Scientist: The target is an Imm8 family immunity protein from Clostridium, possibly just one domain of it: MMIKTFVKMMEEWGEDVDDFYVSYEVGIGPSEIKGAFEAFYLDIISPKRLERVLLNGGIIIPRGYMITSDFNVKEIENQINKIIKRCETKDLDDTYHNISKFLRWEEDSI

The starting binder is this nanobody: QVQLVESGGGLVQAEGSLRLSCLVSGDVSLLAAMGWYRQAPGKQREFVARISIGGSLTYADSVRGRFTISKDNSKKTLYLQMGSLQPEDTAVYYCRLNWERSYWGQGTQVTVSS

Modelled complex:
């Protein structure tokens, strides 16, 4: 299992470098089937931005979030690779269900 | 290159049925993950149903038990059988295919009247 695509869907930046909210679509699929992937969604949010979101009210259940003060695409990709490795099983569907506990699978209703 | 063409939409009365088709053309494997999405006016596009790479079927809670996704590999066609249709199912329905990148069809309108 590996990253097949890594596409920025949206980004919002404040005036400070530590004020951001960036969304990705991540394609994850079996290494032996070159073109095949399933899409997962990931939000990268700074603590500064998250604080403002929470002050506007409500509860966030943070599936598919990475919270970090320093936006670093290489470290984000490394974390995704660690999730894939941790979640990988012999069964492809089980692997995707395991990954969906950390990233929002495109077929999840919620 | 790769094209997805939806058909089978139209006007139907509540509790009615429709079958949508998505014809896939171009250089793409039948192992691709495929699915249906829909978008009602003023709303975000939402997931309806999908066939995973492993062949597993998944449905949105709002359509489970009423809709059935299937495919015919010999015809390179993805289907959505829609039953017990309600006005809230009114939307443009899009076919999606994931192979090297995401592909989308142009959509087919489904309108459910009361």

With each chain numbered sequentially, how does it sit?

Colleague: All structures and outcomes here are computed, with no lab measurement behind them. The binder's CDR2 and CDR3 loops meet the target strand running through Ala36, Phe37 and Glu38. Binder Arg50 forms salt bridges with target Glu38 and Glu107, and binder Arg96 with Glu25 and Glu106. CDR2 also reaches a target helix around Asp93.

Scientist: Take R101I in CDR3, where the binder's arginine only grazes target Phe37. What is the predicted consequence for binding?

Colleague: None. Isoleucine also just brushes Phe37, so the position is probably too peripheral to matter much. The starting design remains the current lead.

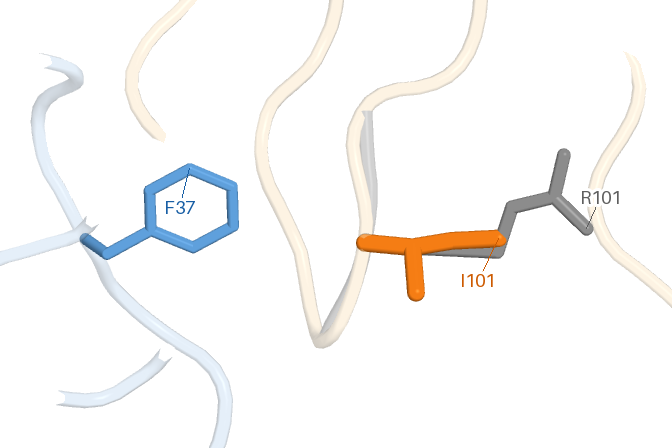
R101I near target Phe37, with the old side chain gray, the new one orange and target residues blue. The close-ups each come from a single predicted structure, whose polar contacts are dashed; the text counts only contacts that most of the models share.

Scientist: Binder Asn98, in CDR3, rests on target Phe37 and hydrogen-bonds to Glu106. Is N98F likely to reinforce the interaction?

Colleague: No, it is likely left as is, so the lead stands. Phenylalanine lies against target Phe37 and Ala39 and makes a backbone hydrogen bond with Phe37. That may offset losing both the Glu106 hydrogen bond and binder Arg50's salt bridge to Glu107.

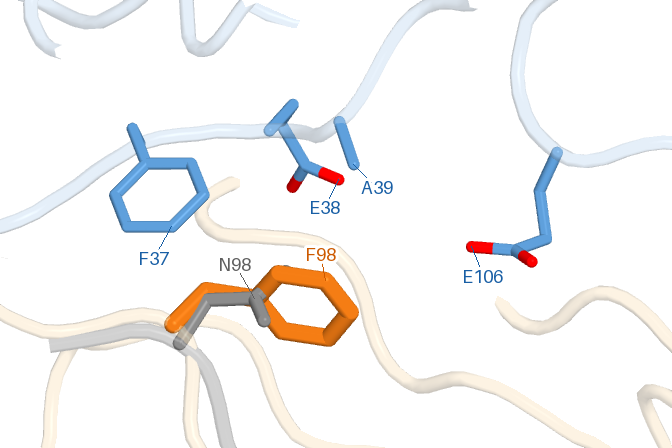
N98F with target Phe37, Glu38, Ala39 and Glu106.

Scientist: Binder Ile53, in CDR2, nestles among target Ala36, Phe37, Glu38, Leu92 and Tyr96, with a backbone hydrogen bond to Glu38. How should I53K rank against the current lead?

Colleague: Far below it in predicted binding, so it is dropped. No reliable binding arrangement emerges. Presumably a long, charged side chain fits poorly in this largely nonpolar pocket.

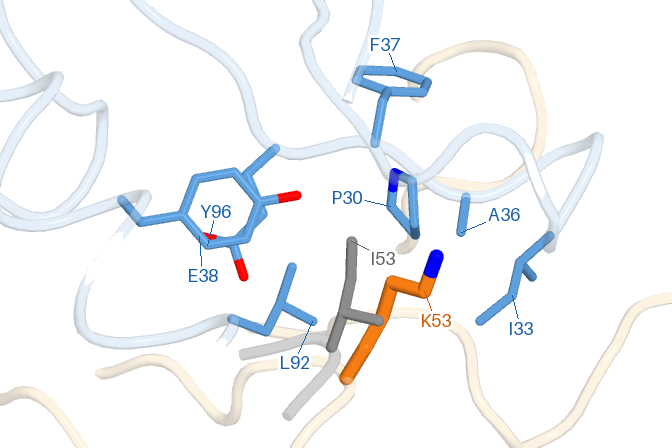
I53K laid onto the earlier design's pose, with target Pro30, Ile33, Ala36, Phe37, Glu38, Leu92 and Tyr96.

Scientist: Suppose N98Y replaces the binder asparagine that contacts target Phe37 and Glu106. Would that be an upgrade?

Colleague: No, a predicted downgrade, and Asn98 stays. Tyrosine makes phenylalanine's contacts and hydrogen-bonds to target Glu106 too, but binder Arg96 loses its bond to target Tyr41, and binder Phe47 and Ile53 lose some packing. Since phenylalanine is tolerated, accommodating the extra hydroxyl may be what unsettles the interface.

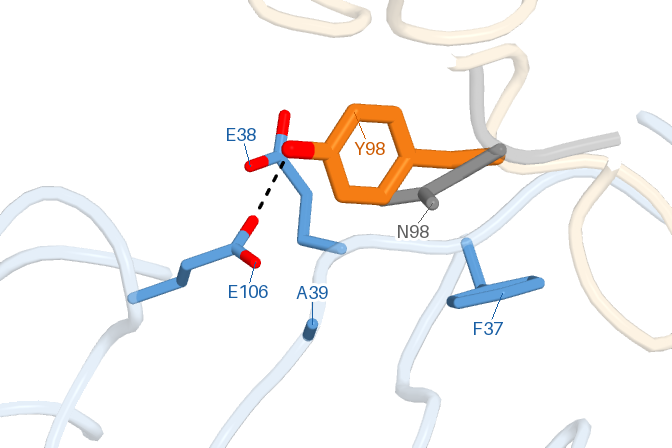
N98Y with target Phe37, Glu38, Ala39 and Glu106.

Scientist: I53V shortens the binder side chain lying between the target's Ala36 strand and its helical Leu92 and Tyr96. Does that raise, lower or preserve predicted binding?

Colleague: It preserves it, and the lead is unchanged. Valine gives up target Leu92 and Tyr96, picks up Pro30, and keeps the strand contacts and backbone bond. A compact, branched, nonpolar side chain seems sufficient.

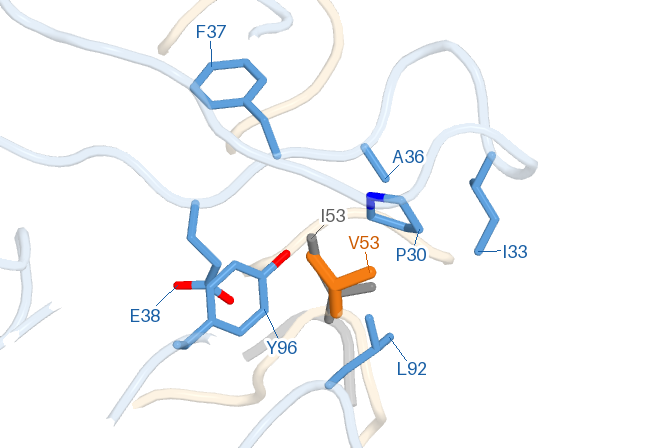
I53V with target Pro30, Ile33, Ala36, Phe37, Glu38, Leu92 and Tyr96.

Scientist: Binder Ala33, in CDR1, sits just within reach of target Phe37 and Glu38. What is the prediction for A33P?

Colleague: Improvement. Proline settles against target Glu38, and binder Asn98 gains a hydrogen bond to the backbone of Phe37. The ring probably fills a gap, and it may also stiffen the loop. This design becomes the current lead.

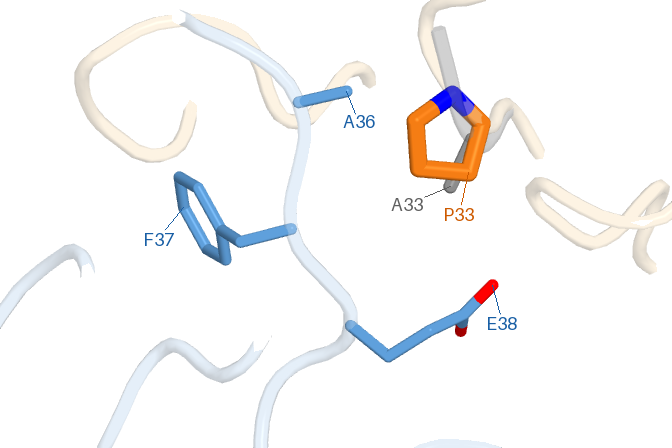
A33P with target Ala36, Phe37 and Glu38.

Scientist: In that lead, binder Ile53 touches target Pro30, Ala36, Phe37, Glu38 and Tyr96. Is I53R likely to strengthen the interaction?

Colleague: No, it is likely undermined severely, so isoleucine stays. As with lysine, no dependable pose is found. Even with acidic Glu38 alongside, the pocket appears unsuited to a long, positive side chain.

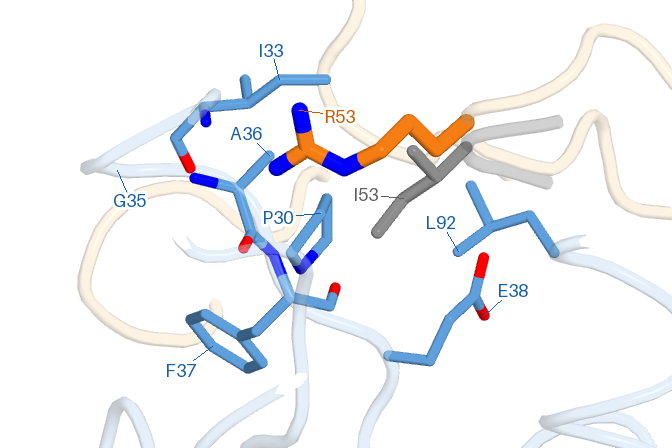
I53R laid onto the earlier design's pose, with target Pro30, Ile33, Gly35, Ala36, Phe37, Glu38 and Leu92.

Scientist: Binder Trp99, in CDR3, covers target Ile33, Gly35 and Ala36. Where would W99Y rank?

Colleague: Above the current lead in predicted binding, so it takes over, carrying A33P with it. Tyrosine rests only on target Gly35. Binder Pro33 now meets target Phe37, while binder Ser52 loses its bond to Asp93 and Ile53 leaves target Tyr96. The smaller ring might let the loops seat better, but the contacts don't clearly explain the gain.

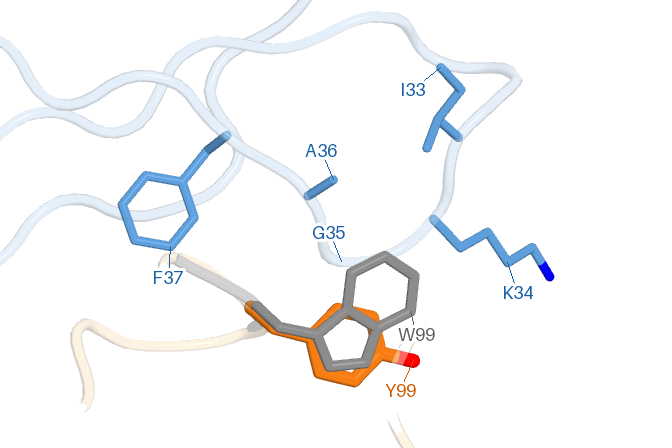
W99Y with target Ile33, Lys34, Gly35, Ala36 and Phe37.

Scientist: Binder Ser102, in CDR3, hydrogen-bonds to target Glu25. Would swapping in S102K be an upgrade?

Colleague: No, it is modelled as a downgrade and is set aside. Lysine forms salt bridges with target Glu25 and Glu106 and a hydrogen bond with Tyr41. However, binder Arg96 loses Glu25, and binder Arg50 and Tyr37 lose their bonds to Glu106. The lysine seems to compete for acids that already have partners.

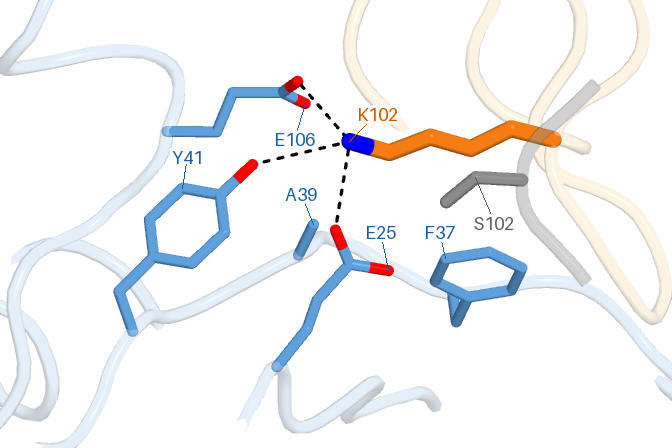
S102K with target Glu25, Phe37, Ala39, Tyr41 and Glu106.

Scientist: Binder Thr58, in CDR2, leans on target Glu107 and hydrogen-bonds to it. What does T58I do to predicted binding?

Colleague: It preserves it, leaving the lead in place. Isoleucine keeps the packing without the hydrogen bond, and binder Ser52 regains its bond to target Asp93. The threonine hydroxyl looks dispensable.

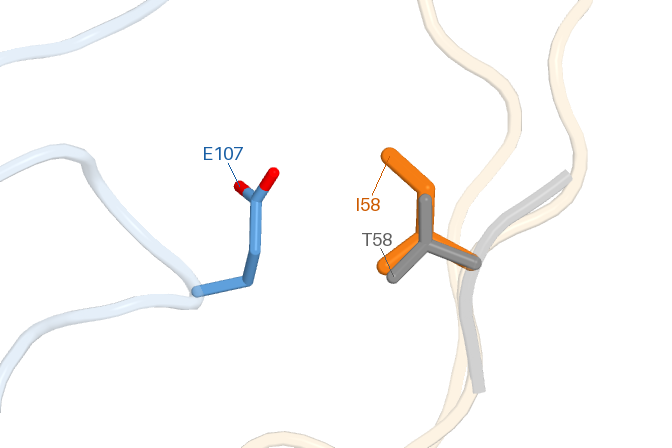
T58I with target Glu107.

Scientist: Binder Ser56, also in CDR2, hydrogen-bonds to target Asp93. What change in binding is expected from S56E?

Colleague: None. Glutamate contacts target Asp93 and His97 and hydrogen-bonds to the histidine, but its negative charge sits near Asp93 and Glu107. Attraction and repulsion may roughly cancel. The lead keeps its serine.

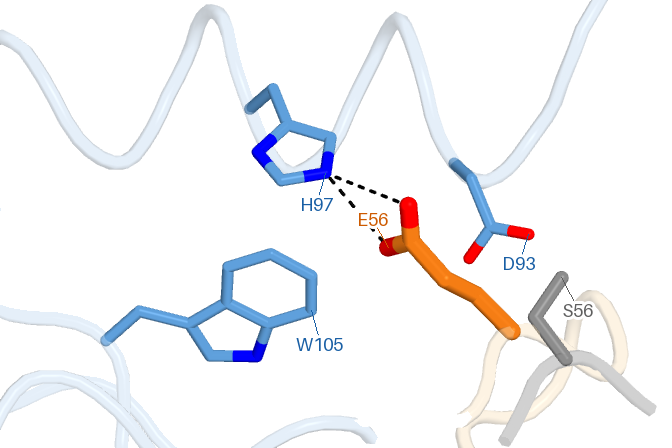
S56E with target Asp93, His97 and Trp105.

Scientist: S56A removes the binder hydroxyl that bonds to target Asp93. Is the interaction likely to be reinforced?

Colleague: No, it is likely left as is, and so is the lead. Alanine hardly reaches Asp93, which suggests that the hydrogen bond contributes little.

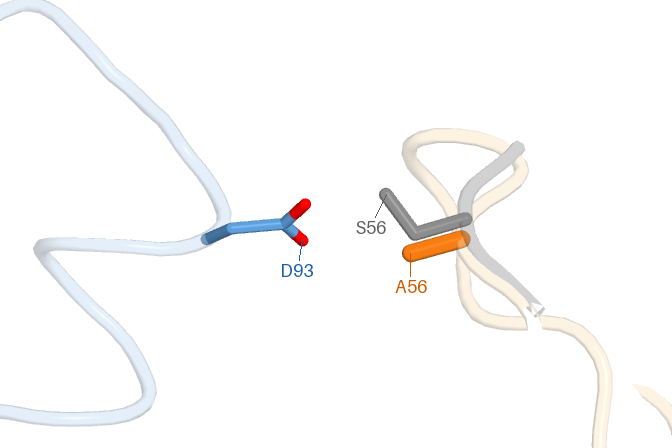
S56A with target Asp93.

Scientist: Binder Ile53 now lies against target Pro30, Ala36, Phe37 and Glu38. How should I53F rank?

Colleague: Far below the current lead in predicted binding, so it isn't kept. Phenylalanine holds the backbone bond and adds target Ile33, Leu92 and Tyr96, but loses Phe37. The ring is probably too bulky to seat properly. Being nonpolar and touching more residues appears not to be enough.

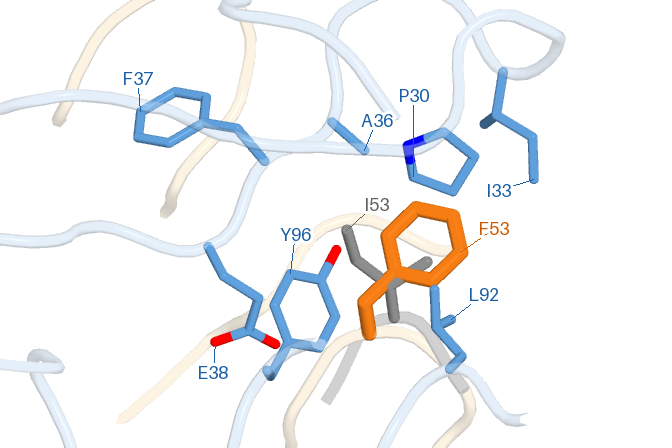
I53F with target Pro30, Ile33, Ala36, Phe37, Glu38, Leu92 and Tyr96.

Scientist: Suppose S56N replaces the binder serine bonded to target Asp93. Is that an upgrade?

Colleague: No, the prediction is more of a wash, and the lead holds. Asparagine hydrogen-bonds to Asp93 too. With glutamate and alanine also tolerated, this position seems permissive.

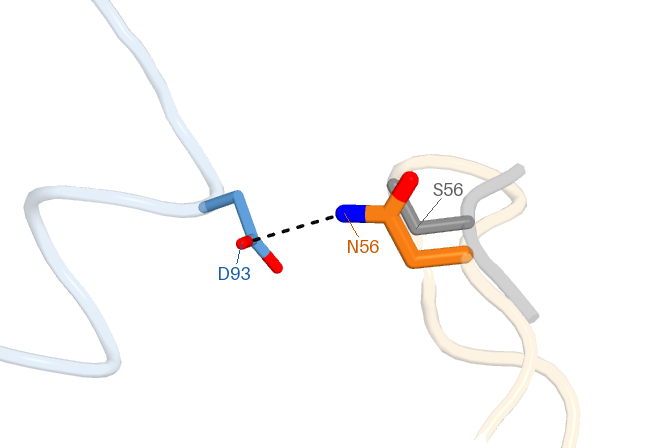
S56N with target Asp93.

Scientist: S102A takes away the binder hydroxyl that bonds to target Glu25. Does expected binding rise, fall or hold?

Colleague: It holds, with no change of lead. Alanine only skims target Glu25 and Phe37, while binder Ile53 slips off Pro30 and binder Arg96 loses its bond to Tyr41. The serine's hydrogen bond appears optional.

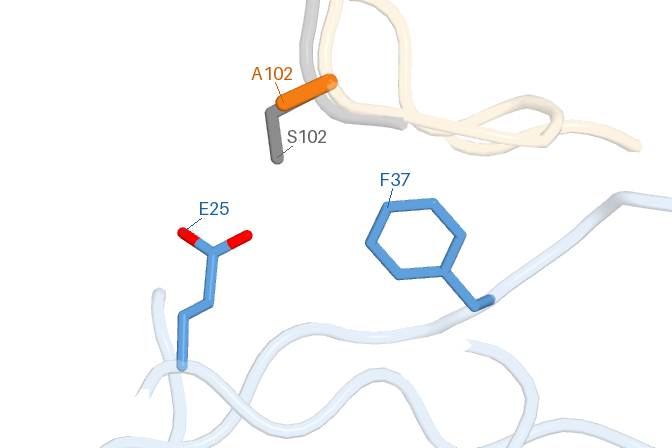
S102A with target Glu25 and Phe37.

Scientist: S102F puts a ring in place of that same Glu25-bonded serine. What is the predicted effect?

Colleague: None. Phenylalanine spreads over target Glu25, Phe37 and Ala39, while binder Arg50 loses its salt bridge to Glu106, and the trade may be even. Since bulk is tolerated, lysine's trouble here more likely comes from its charge. Ser102 stays.

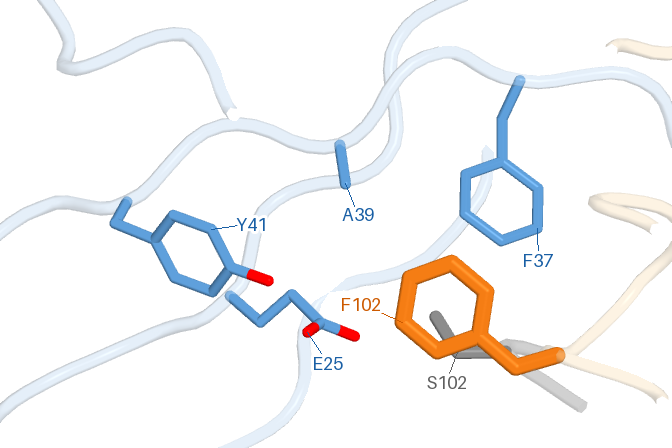
S102F with target Glu25, Phe37, Ala39 and Tyr41.

Scientist: Which design comes out best overall?

Colleague: The one carrying A33P and W99Y. Its predicted binding is far better than the starting design's, though the modelled interface is only moderately confident. Its sequence is: QVQLVESGGGLVQAEGSLRLSCLVSGDVSLLAPMGWYRQAPGKQREFVARISIGGSLTYADSVRGRFTISKDNSKKTLYLQMGSLQPEDTAVYYCRLNYERSYWGQGTQVTVSS

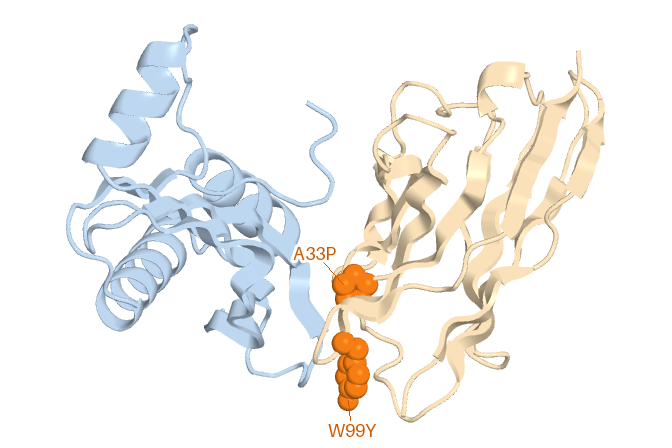
The whole final complex, with the target pale blue, the binder pale orange and side chains differing from the start as orange spheres.

Scientist: So what does this target want from a binder?

Colleague: The predictions favor a close fit along the target stretch from Gly35 to Glu38. That means a compact, branched, nonpolar residue at binder position 53, either isoleucine or valine, with proline at 33 beside target Phe37 and tyrosine at 99 over Gly35. Asparagine or phenylalanine suits binder position 98.

Binder Arg50 and Arg96 pair with the target's Glu25, Glu38, Glu106 and Glu107, and look worth keeping, although neither is swapped here. Binder positions 56, 58 and 101 tolerate the alternatives tried, and 102 accepts small or aromatic uncharged residues.

The predictions argue against lysine, arginine or phenylalanine at binder position 53, tyrosine at 98, and lysine at 102, where new salt bridges seem to come at the expense of existing ones.